# Designing a minibinder against a bacterial IS200-like protein

A phenylalanine sits amid leucines and acidic side chains on a helical surface of the target, a bacterial transposase IS200-like domain-containing protein. An 80-residue minibinder covers this patch and an adjoining strand and loop. All structures here, and every gain, loss or tie, are computed rather than measured.

Target sequence: MKCKKEEFIEGAVFHFYNKTPERKLLFKCDNDYKYFLTKFKRDIKKYPCEVYAYCLMPNHFHFCLKQNSEKPIYRIFNDTLTSYALHYNSKYNLKGKLLQDRQQNKRIVNDSYLIAICKYIHNNPHKAGLVDDLEKWQYSNYLEYIGKRNGTLFSVELLENYHDDFLNYQDEMEEYQKNIDDKEFIDLLIDYELSKT

Starting binder: MSEEERYEVRKKEAFFAFMDELLEAVDEVKRTAGGMTPEEMAAELKRQADEMIARVKARYGVDLSYFRKPIYAYIPQLVQ

Folding the sequences together gives this model.
């Protein structure tokens, strides 16, 4: 599922996600994750946005971004993914496409759904069985929201506008993990949207 | 494959079928809205979603009614 270009207006919030075909690894080592984030950090300077949530997984990624100018933020991924694909193919002596052709994205218009998507994104490494404790996954901005890392890829605006939701965010994530019906619905919904490529 | 694994596969197939029907209904309601407010469209889609849950249960043996609350919360986003 993909938004039309005219939907990319200032103030709009989007969930972006992509995956490799056939479960191929997108990130093979720590330096691969860091290379991607370095290029993403470069490219958001060209297309102003708030980074509400992100998570890099071994074979896919998720971003929740708010557009902060008239410049359409889907272009961030055009630039970041071009740079990353060149790095990956050169480093691993490969050719061809690294990711599926179509960037997946969906506009977020409901506040309750926004917070659920942020929790979904941050919980990905626990759902995948990669960590038992979300503090151990370095490749999301969860650590910034719980005050355990001083990185810049997070949103002060999100914290301020949704203060109550983030005041005890670690506890909220533990409660999210226990609420199986809501978590399961969001998991199935995202799996459905990914299947539409 | 265990019976539990077979049920999880059927549940995913059932959910995907439900979502296909729901999104088709959203498109149809939007095409034929005739001045309906988003709230009126959401109410109509909630009624249709209950019928879809019943059909999916009959076809797949999977009861999606325990998702009724999150389905109802999701529908307003589809008609905005």
């Amino acid at each position: 599922m993909k938004c039309k270009k005219e939907e990319f207006i200032e103030g709009a919030v989007f969930h972006f996600y992509n995956k490799t075909p056939e479960r191929k690894l997108l990130f093979k080592c720590d330096n691969d994750y860091k290379y991607f984030l370095t290029k993403f950090k470069r490219d958001i300077k060209k297309y102003p946005c708030e980074v509400y949530a992100y998570c890099l997984m071994p074979n896919h990624f998720h971003f929740c971004l708010k557009q902060n100018s008239e410049k359409p933020i889907y272009r961030i991924f055009n630039d970041t993914l071009t740079s990353y694909a060149l790095h990956y193919n050169s480093k691993y002596n490969l050719k061809g496409k690294l990711l599926q052709d179509r960037q997946q994205n969906k506009r977020i218009v409901n506040d309750s759904y926004l917070i659920a998507i942020c929790k979904y994104i941050h919980n990905n490494p626990h759902k995948a069985g990669l960590v038992d404790d979300l503090e151990k996954w370095q490749y999301s901005n969860y650590l910034e929201y719980i005050g355990k890392r001083n990185g810049t890829l997070f949103s002060v605006e999100l914290l301020e506008n949704y203060h109550d939701d983030f005041l005890n965010y670690q506890d909220e994530m533990e409660e999210y993990q226990k609420n199986i019906d809501d978590k399961e619905f969001i998991d199935l919904l995202i799996d459905y949207e990914l299947s539409k490529t | 494959m265990s019976e539990e694994e077979r049920y999880e596969v059927r549940k995913k197939e059932a959910f995907f079928a439900f979502m296909d029907e729901l999104l088709e209904a959203v498109d149809e309601v939007k095409r034929t809205a005739g001045g309906m407010t988003p709230e009126e469209m959401a109410a109509e889609l909630k009624r249709q979603a209950d019928e879809m849950i019943a059909r999916v249960k009959a076809r797949y043996g999977v009861d999606l009614s325990y998702f009724r609350k999150p389905i109802y919360a999701y529908i307003p986003q589809l008609v905005q």

That phenylalanine is the target's Phe185. The binder faces the site with its first and third helices. Each candidate makes one change to the baseline, the best design so far.

## P70N

What happens when Pro70, in the binder's third helix, becomes asparagine?

Predicted binding is essentially unchanged. Proline rests against the target's Phe185, and asparagine keeps that contact while adding a hydrogen bond to Asp182. An exposed hydrogen bond competes with water, which may be why it earns nothing. The baseline keeps Pro70.

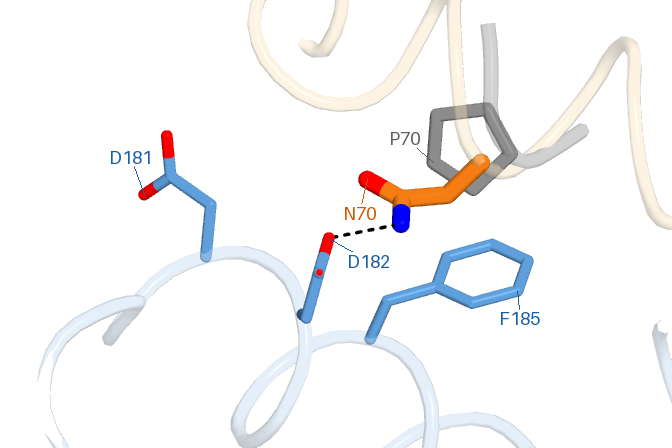
P70N beside the target's Asp181, Asp182 and Phe185, with the old side chain gray, the new one orange and target residues blue. Each close-up shows one of several predicted models, with close polar atoms joined by dashes; the text goes by what most predictions agree on, which may be fewer bonds.

## K11L

How does leucine compare with Lys11 in the binder's first helix?

The two are expected to bind about equally well. Lysine forms a salt bridge with the target's Glu184, whereas leucine lies against Leu188. The binder's Glu8 also no longer sits near the like-charged Glu184, and its Lys12 loses packing with Asp191. These gains and losses seem to cancel, and Lys11 stays.

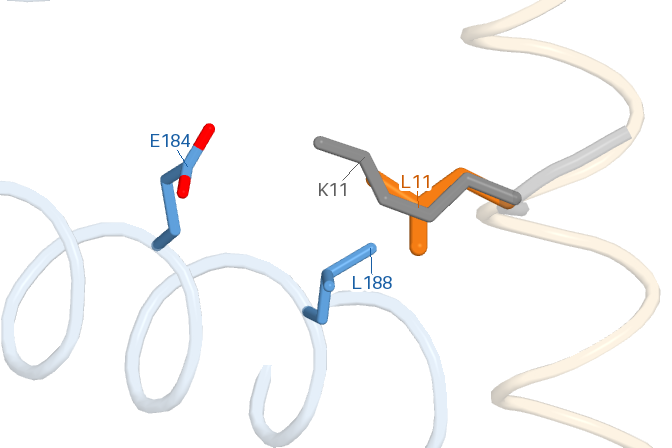
K11L with the target's Glu184 and Leu188.

## F16Y

What does adding a hydroxyl to Phe16, in the binder's first helix, do?

F16Y is predicted to improve binding. Phenylalanine packs against the target's Asp191, Tyr192 and Ser195. Tyrosine still covers the latter two and donates a hydrogen bond to the backbone of Asp191. A ring with a polar tip appears to suit this partly polar surface, and the candidate becomes the baseline.

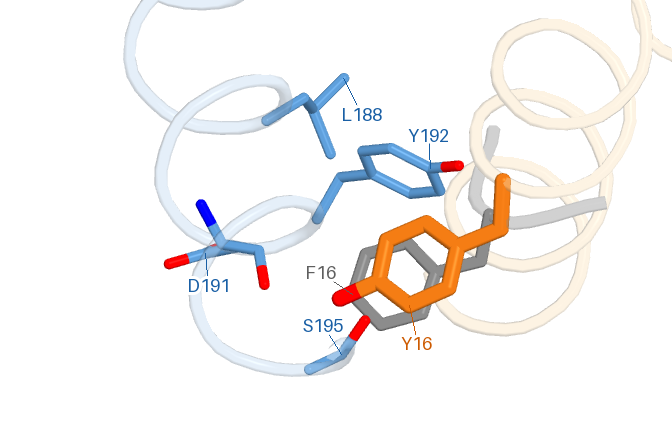
F16Y with the target's Leu188, Asp191, Tyr192 and Ser195.

## D20N

One turn along the binder's first helix, what follows from turning Asp20 into its amide?

This change is expected to hurt. Both side chains touch and hydrogen-bond to the target's Tyr192, but only aspartate makes a salt bridge with Lys196. With shape nearly constant, the missing negative charge is the likely cause. Asp20 remains.

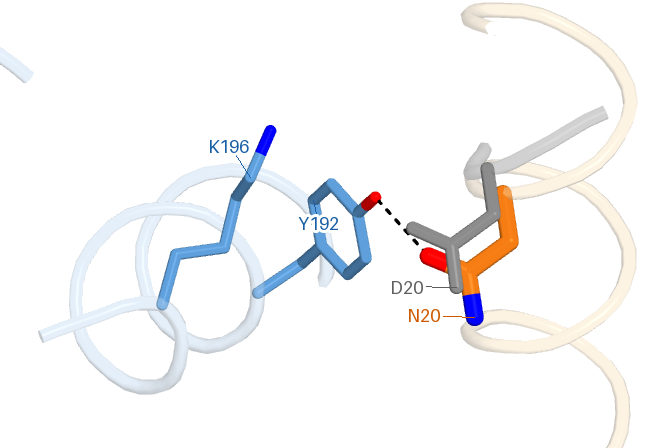
D20N with the target's Tyr192 and Lys196.

## M52I

What is the effect of isoleucine in place of Met52, in the binder's second helix?

M52I is expected to help. Neither residue makes lasting contact with the target, so the interface offers no explanation. The stiffer, branched side chain might alter how the binder's own helices pack, but that is conjecture. The baseline now carries F16Y+M52I.

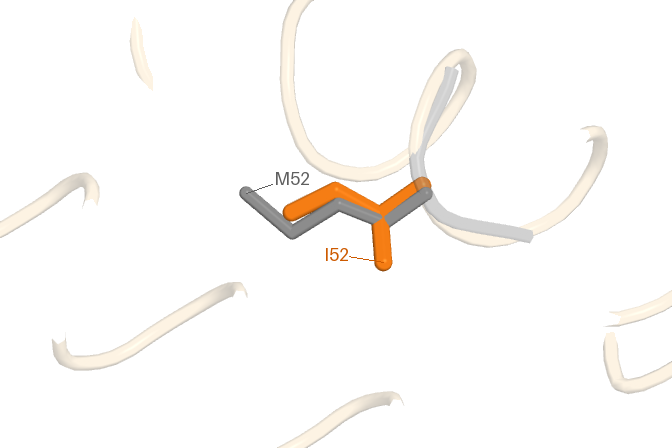
M52I, with no target residue near enough to be drawn.

## P70N on the F16Y+M52I baseline

How does asparagine at binder position 70 fare in this setting?

Here it is predicted to impair binding. As before, it keeps proline's contact with the target's Phe185 and gains a hydrogen bond to Asp182, so the contacts do not explain the different outcome. A change that is neutral in one design need not be neutral in another. Pro70 is retained.

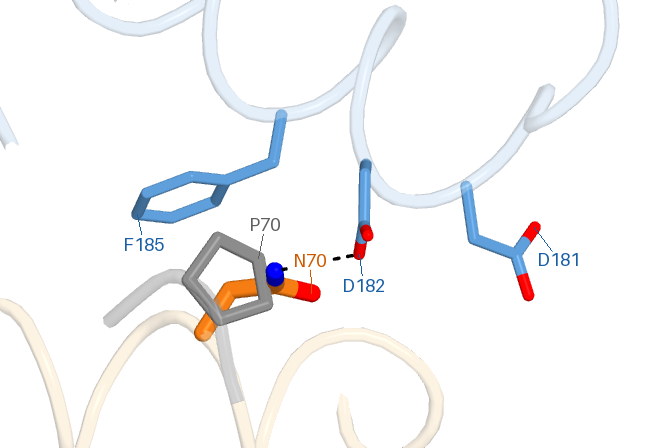
P70N with the target's Asp181, Asp182 and Phe185.

## Q80V

What if the binder's C-terminal residue, Gln80, becomes valine?

Valine is expected to hurt. Both residues touch Val109 in the target's loop, while farther away the binder's Asp20 stops packing against Tyr192. The cause is unclear, though glutamine may be more comfortable at an exposed chain end. The baseline keeps it.

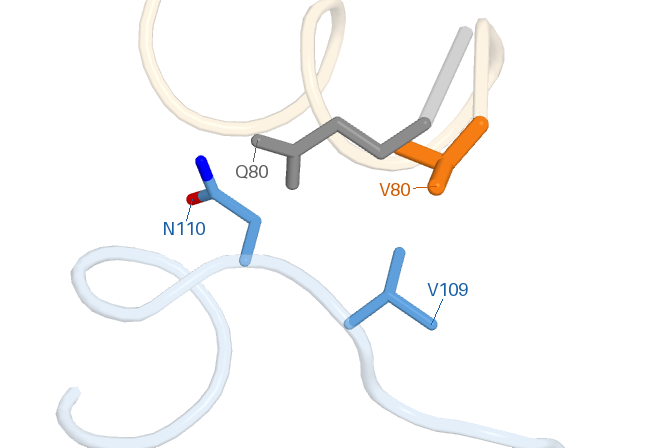
Q80V with the target's Val109 and Asn110.

## D20R

How does the binder respond to arginine in place of Asp20?

D20R is predicted to impair binding severely. Arginine only grazes the target's Tyr192, giving up both the hydrogen bond to it and the salt bridge with Lys196. Across the interface, the binder's Gln77 trades a hydrogen bond to the Asn110 backbone for contact with Val109. Together with D20N, this suggests that removing the negative charge is costly, and a long positive side chain more so. Asp20 stays.

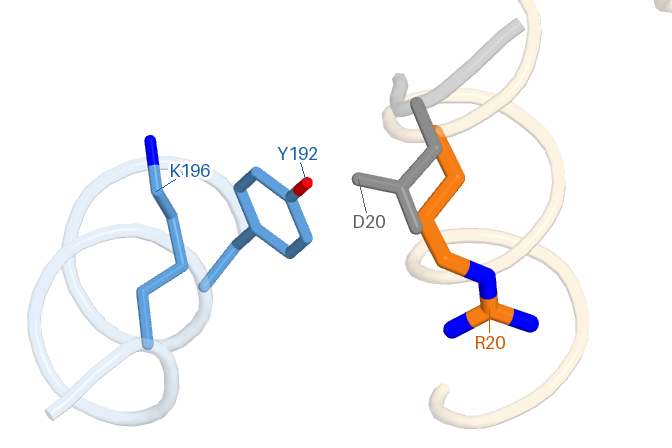
D20R with the target's Tyr192 and Lys196.

## Y74T

What comes of exchanging Tyr74, in the binder's third helix, for threonine?

The exchange is expected to hurt a great deal. Tyrosine packs against the target's Tyr113, Phe185 and Leu189 and hydrogen-bonds to Lys106. Threonine also has a hydroxyl, but it merely brushes Phe185 and Leu189 and loses the other two partners. It probably leaves a hollow where the ring sat, and Tyr74 is kept.

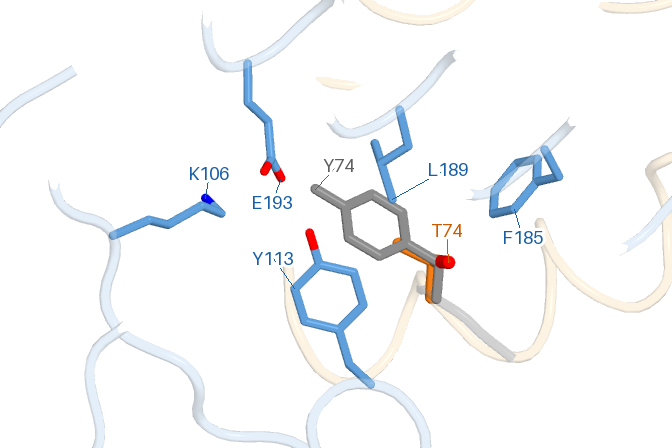
Y74T with the target's Lys106, Tyr113, Phe185, Leu189 and Glu193.

## Q77L

How does leucine perform in place of Gln77, near the end of the binder's third helix?

A large loss of binding is predicted. In the current baseline, glutamine hydrogen-bonds to the backbone of the target's Arg107, Val109 and Asn110 and packs against Ile108, Asn110 and Tyr113. Leucine's side chain cannot form hydrogen bonds and touches only Ser112.

The binder's Tyr74 also loses Lys106 and Tyr113, and its Phe67 loses Asp181, although Tyr66 gains a hydrogen bond to that aspartate. Gln77 seems to hold this end of the binder in position, and it remains.

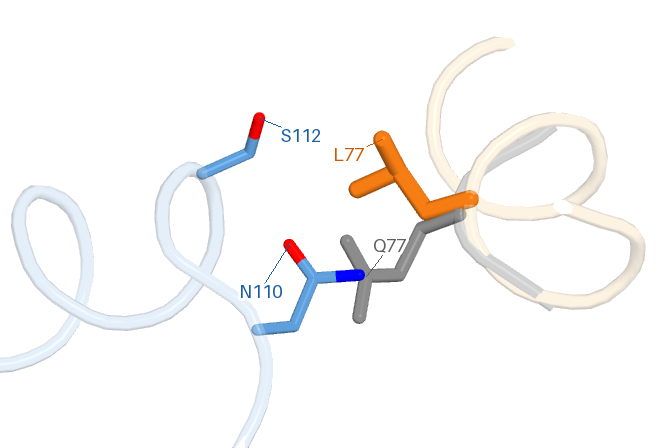
Q77L with the target's Asn110 and Ser112, the old binder laid onto the new pose.

## Y16Q

What happens if the binder's Tyr16 becomes glutamine?

Y16Q is predicted to impair binding. Glutamine still touches the target's Tyr192, but the contact with Ser195 and the hydrogen bond to the Asp191 backbone disappear. Polarity alone is apparently insufficient: the ring likely supplies both packing surface and the reach that places the hydroxyl. Tyr16 stays in the baseline.

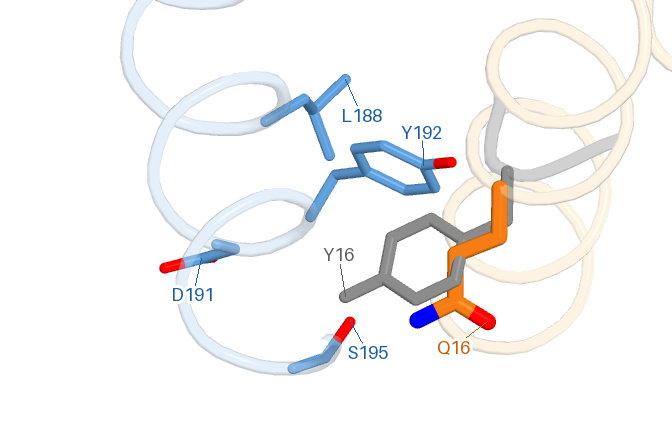
Y16Q with the target's Leu188, Asp191, Tyr192 and Ser195.

## K11E

What does reversing the charge of the binder's Lys11 do?

The reversal is expected to hurt. Glutamate touches the target's Leu188, but replaces the salt bridge to Glu184 with a pairing of like charges. Because leucine lost the same bridge at no evident cost in the starting design, repulsion is the likelier explanation. Lys11 is retained.

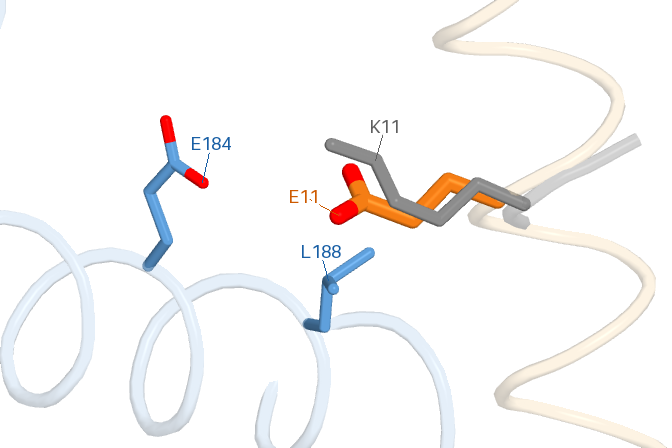
K11E with the target's Glu184 and Leu188.

## M19L

How does leucine compare with Met19 in the binder's first helix?

Leucine is predicted to impair binding. Both side chains pack against the target's Leu189 and Tyr192, so the contacts alone give no reason. Flexible, unbranched methionine may simply fit this space more closely, and the baseline keeps it.

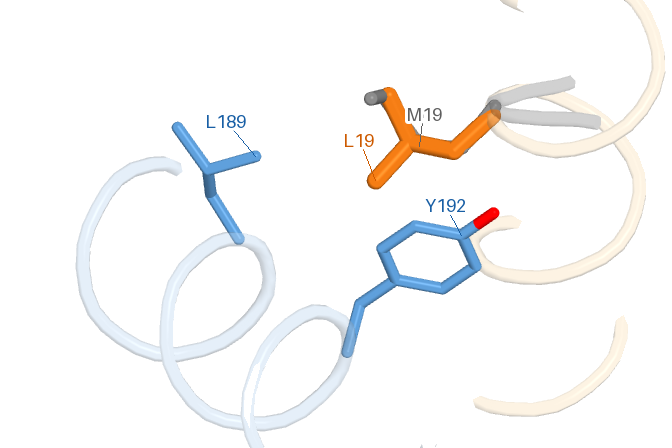
M19L with the target's Leu189 and Tyr192.

## Q77H

What is the result of putting histidine at binder position 77?

Q77H is expected to hurt badly. Histidine touches the target's Asn110 but makes none of glutamine's backbone hydrogen bonds, and the binder's Tyr74 loses its bond to Lys106. The rigid ring can donate and accept hydrogen bonds, but presumably cannot aim them as this backbone requires. Gln77 stays.

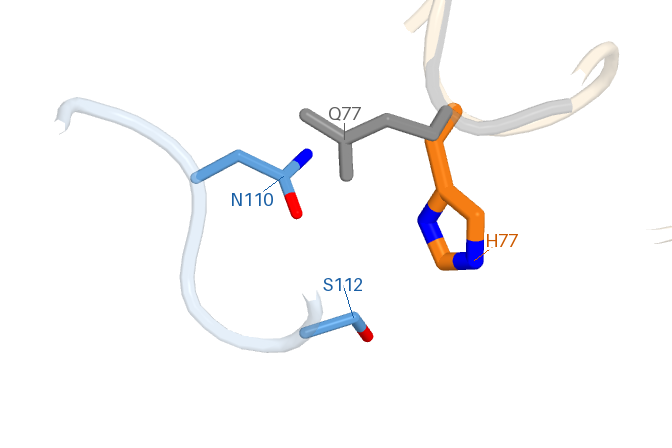
Q77H with the target's Asn110 and Ser112, the old binder laid onto the new pose.

## Q77D

How does aspartate fare in place of the binder's Gln77?

It too is predicted to impair binding sharply. Only contact with the target's Asn110 survives, and a new hydrogen bond from the binder's Tyr74 to Glu193 does not compensate. Aspartate is shorter and has no donor to offer backbone carbonyls. All three replacements suggest that glutamine's length and amide matter together, and it is kept.

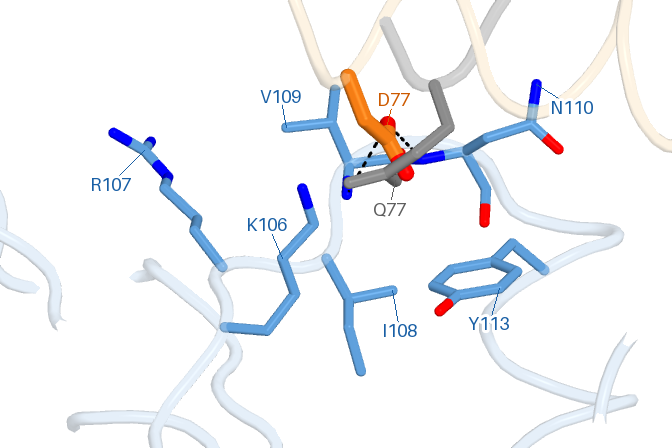
Q77D with the target's Lys106, Arg107, Ile108, Val109, Asn110 and Tyr113.

## F67L

What follows when Phe67, in the binder's third helix, becomes leucine?

F67L is expected to help. Phenylalanine touches the target's Asp181, Glu184, Phe185 and Leu188, while leucine keeps only Asp181 and Phe185. However, the binder's Tyr66 moves from Asp181 to pack against and hydrogen-bond with Glu184, Pro70 gains contact with Asp182, and Glu8 no longer lies near Glu184. The smaller side chain may let its neighbors settle better. This change is carried forward.

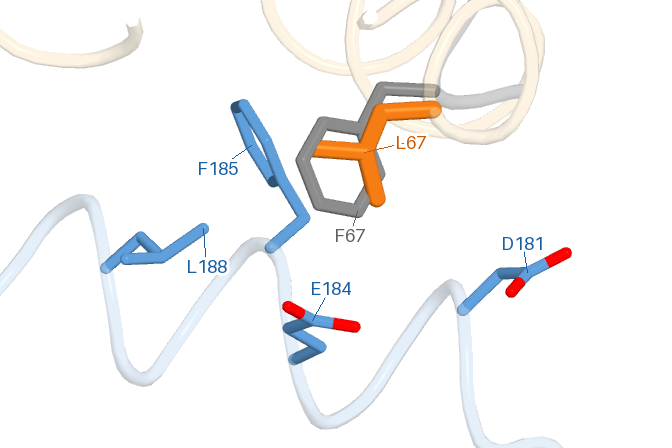
F67L with the target's Asp181, Glu184, Phe185 and Leu188.

## The resulting design

The best design is F16Y+M52I+F67L. It is predicted to bind far better than the starting binder, and its interface is modelled with confidence.

Final sequence: MSEEERYEVRKKEAFYAFMDELLEAVDEVKRTAGGMTPEEMAAELKRQADEIIARVKARYGVDLSYLRKPIYAYIPQLVQ

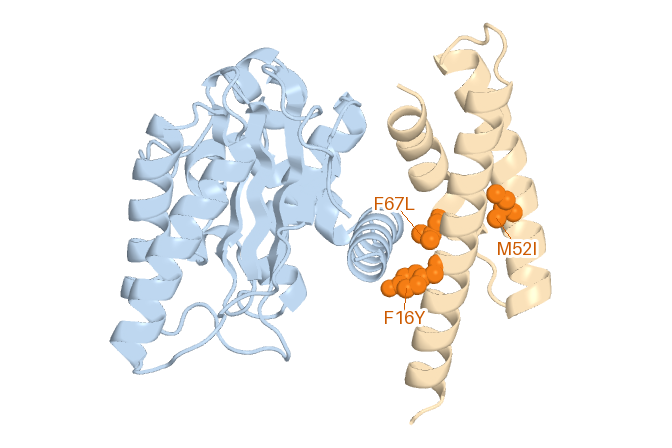
The final complex, with the target pale blue, the binder pale orange and the side chains that differ from the start as orange spheres.

## What this target wants from a binder

The predictions favor a hydrophobic center with well-placed polar groups around it. The binder's Phe15, Met19, Leu23, Leu67, Pro70, Ile71 and Tyr74 cover the target's Phe185, Leu188, Leu189 and Tyr192, although Phe15, Leu23 and Ile71 are untested. Methionine is preferred to leucine at binder position 19, and leucine to phenylalanine at 67.

Three binder positions appear especially sensitive: glutamine at 77 to bond with the target's backbone from Arg107 to Asn110, tyrosine at 74 to span its hydrophobic patch and reach Lys106, and aspartate at 20 to engage Tyr192 and Lys196. Tyrosine at binder position 16 adds a backbone hydrogen bond, and isoleucine at 52 is favored without touching the target.

The predictions argue against positive charge facing the target's Lys196 and negative charge facing its Glu184. In the binder, they disfavor losing the ring at 16 or 74, asparagine at 70, valine at 80, and any tested replacement for Gln77.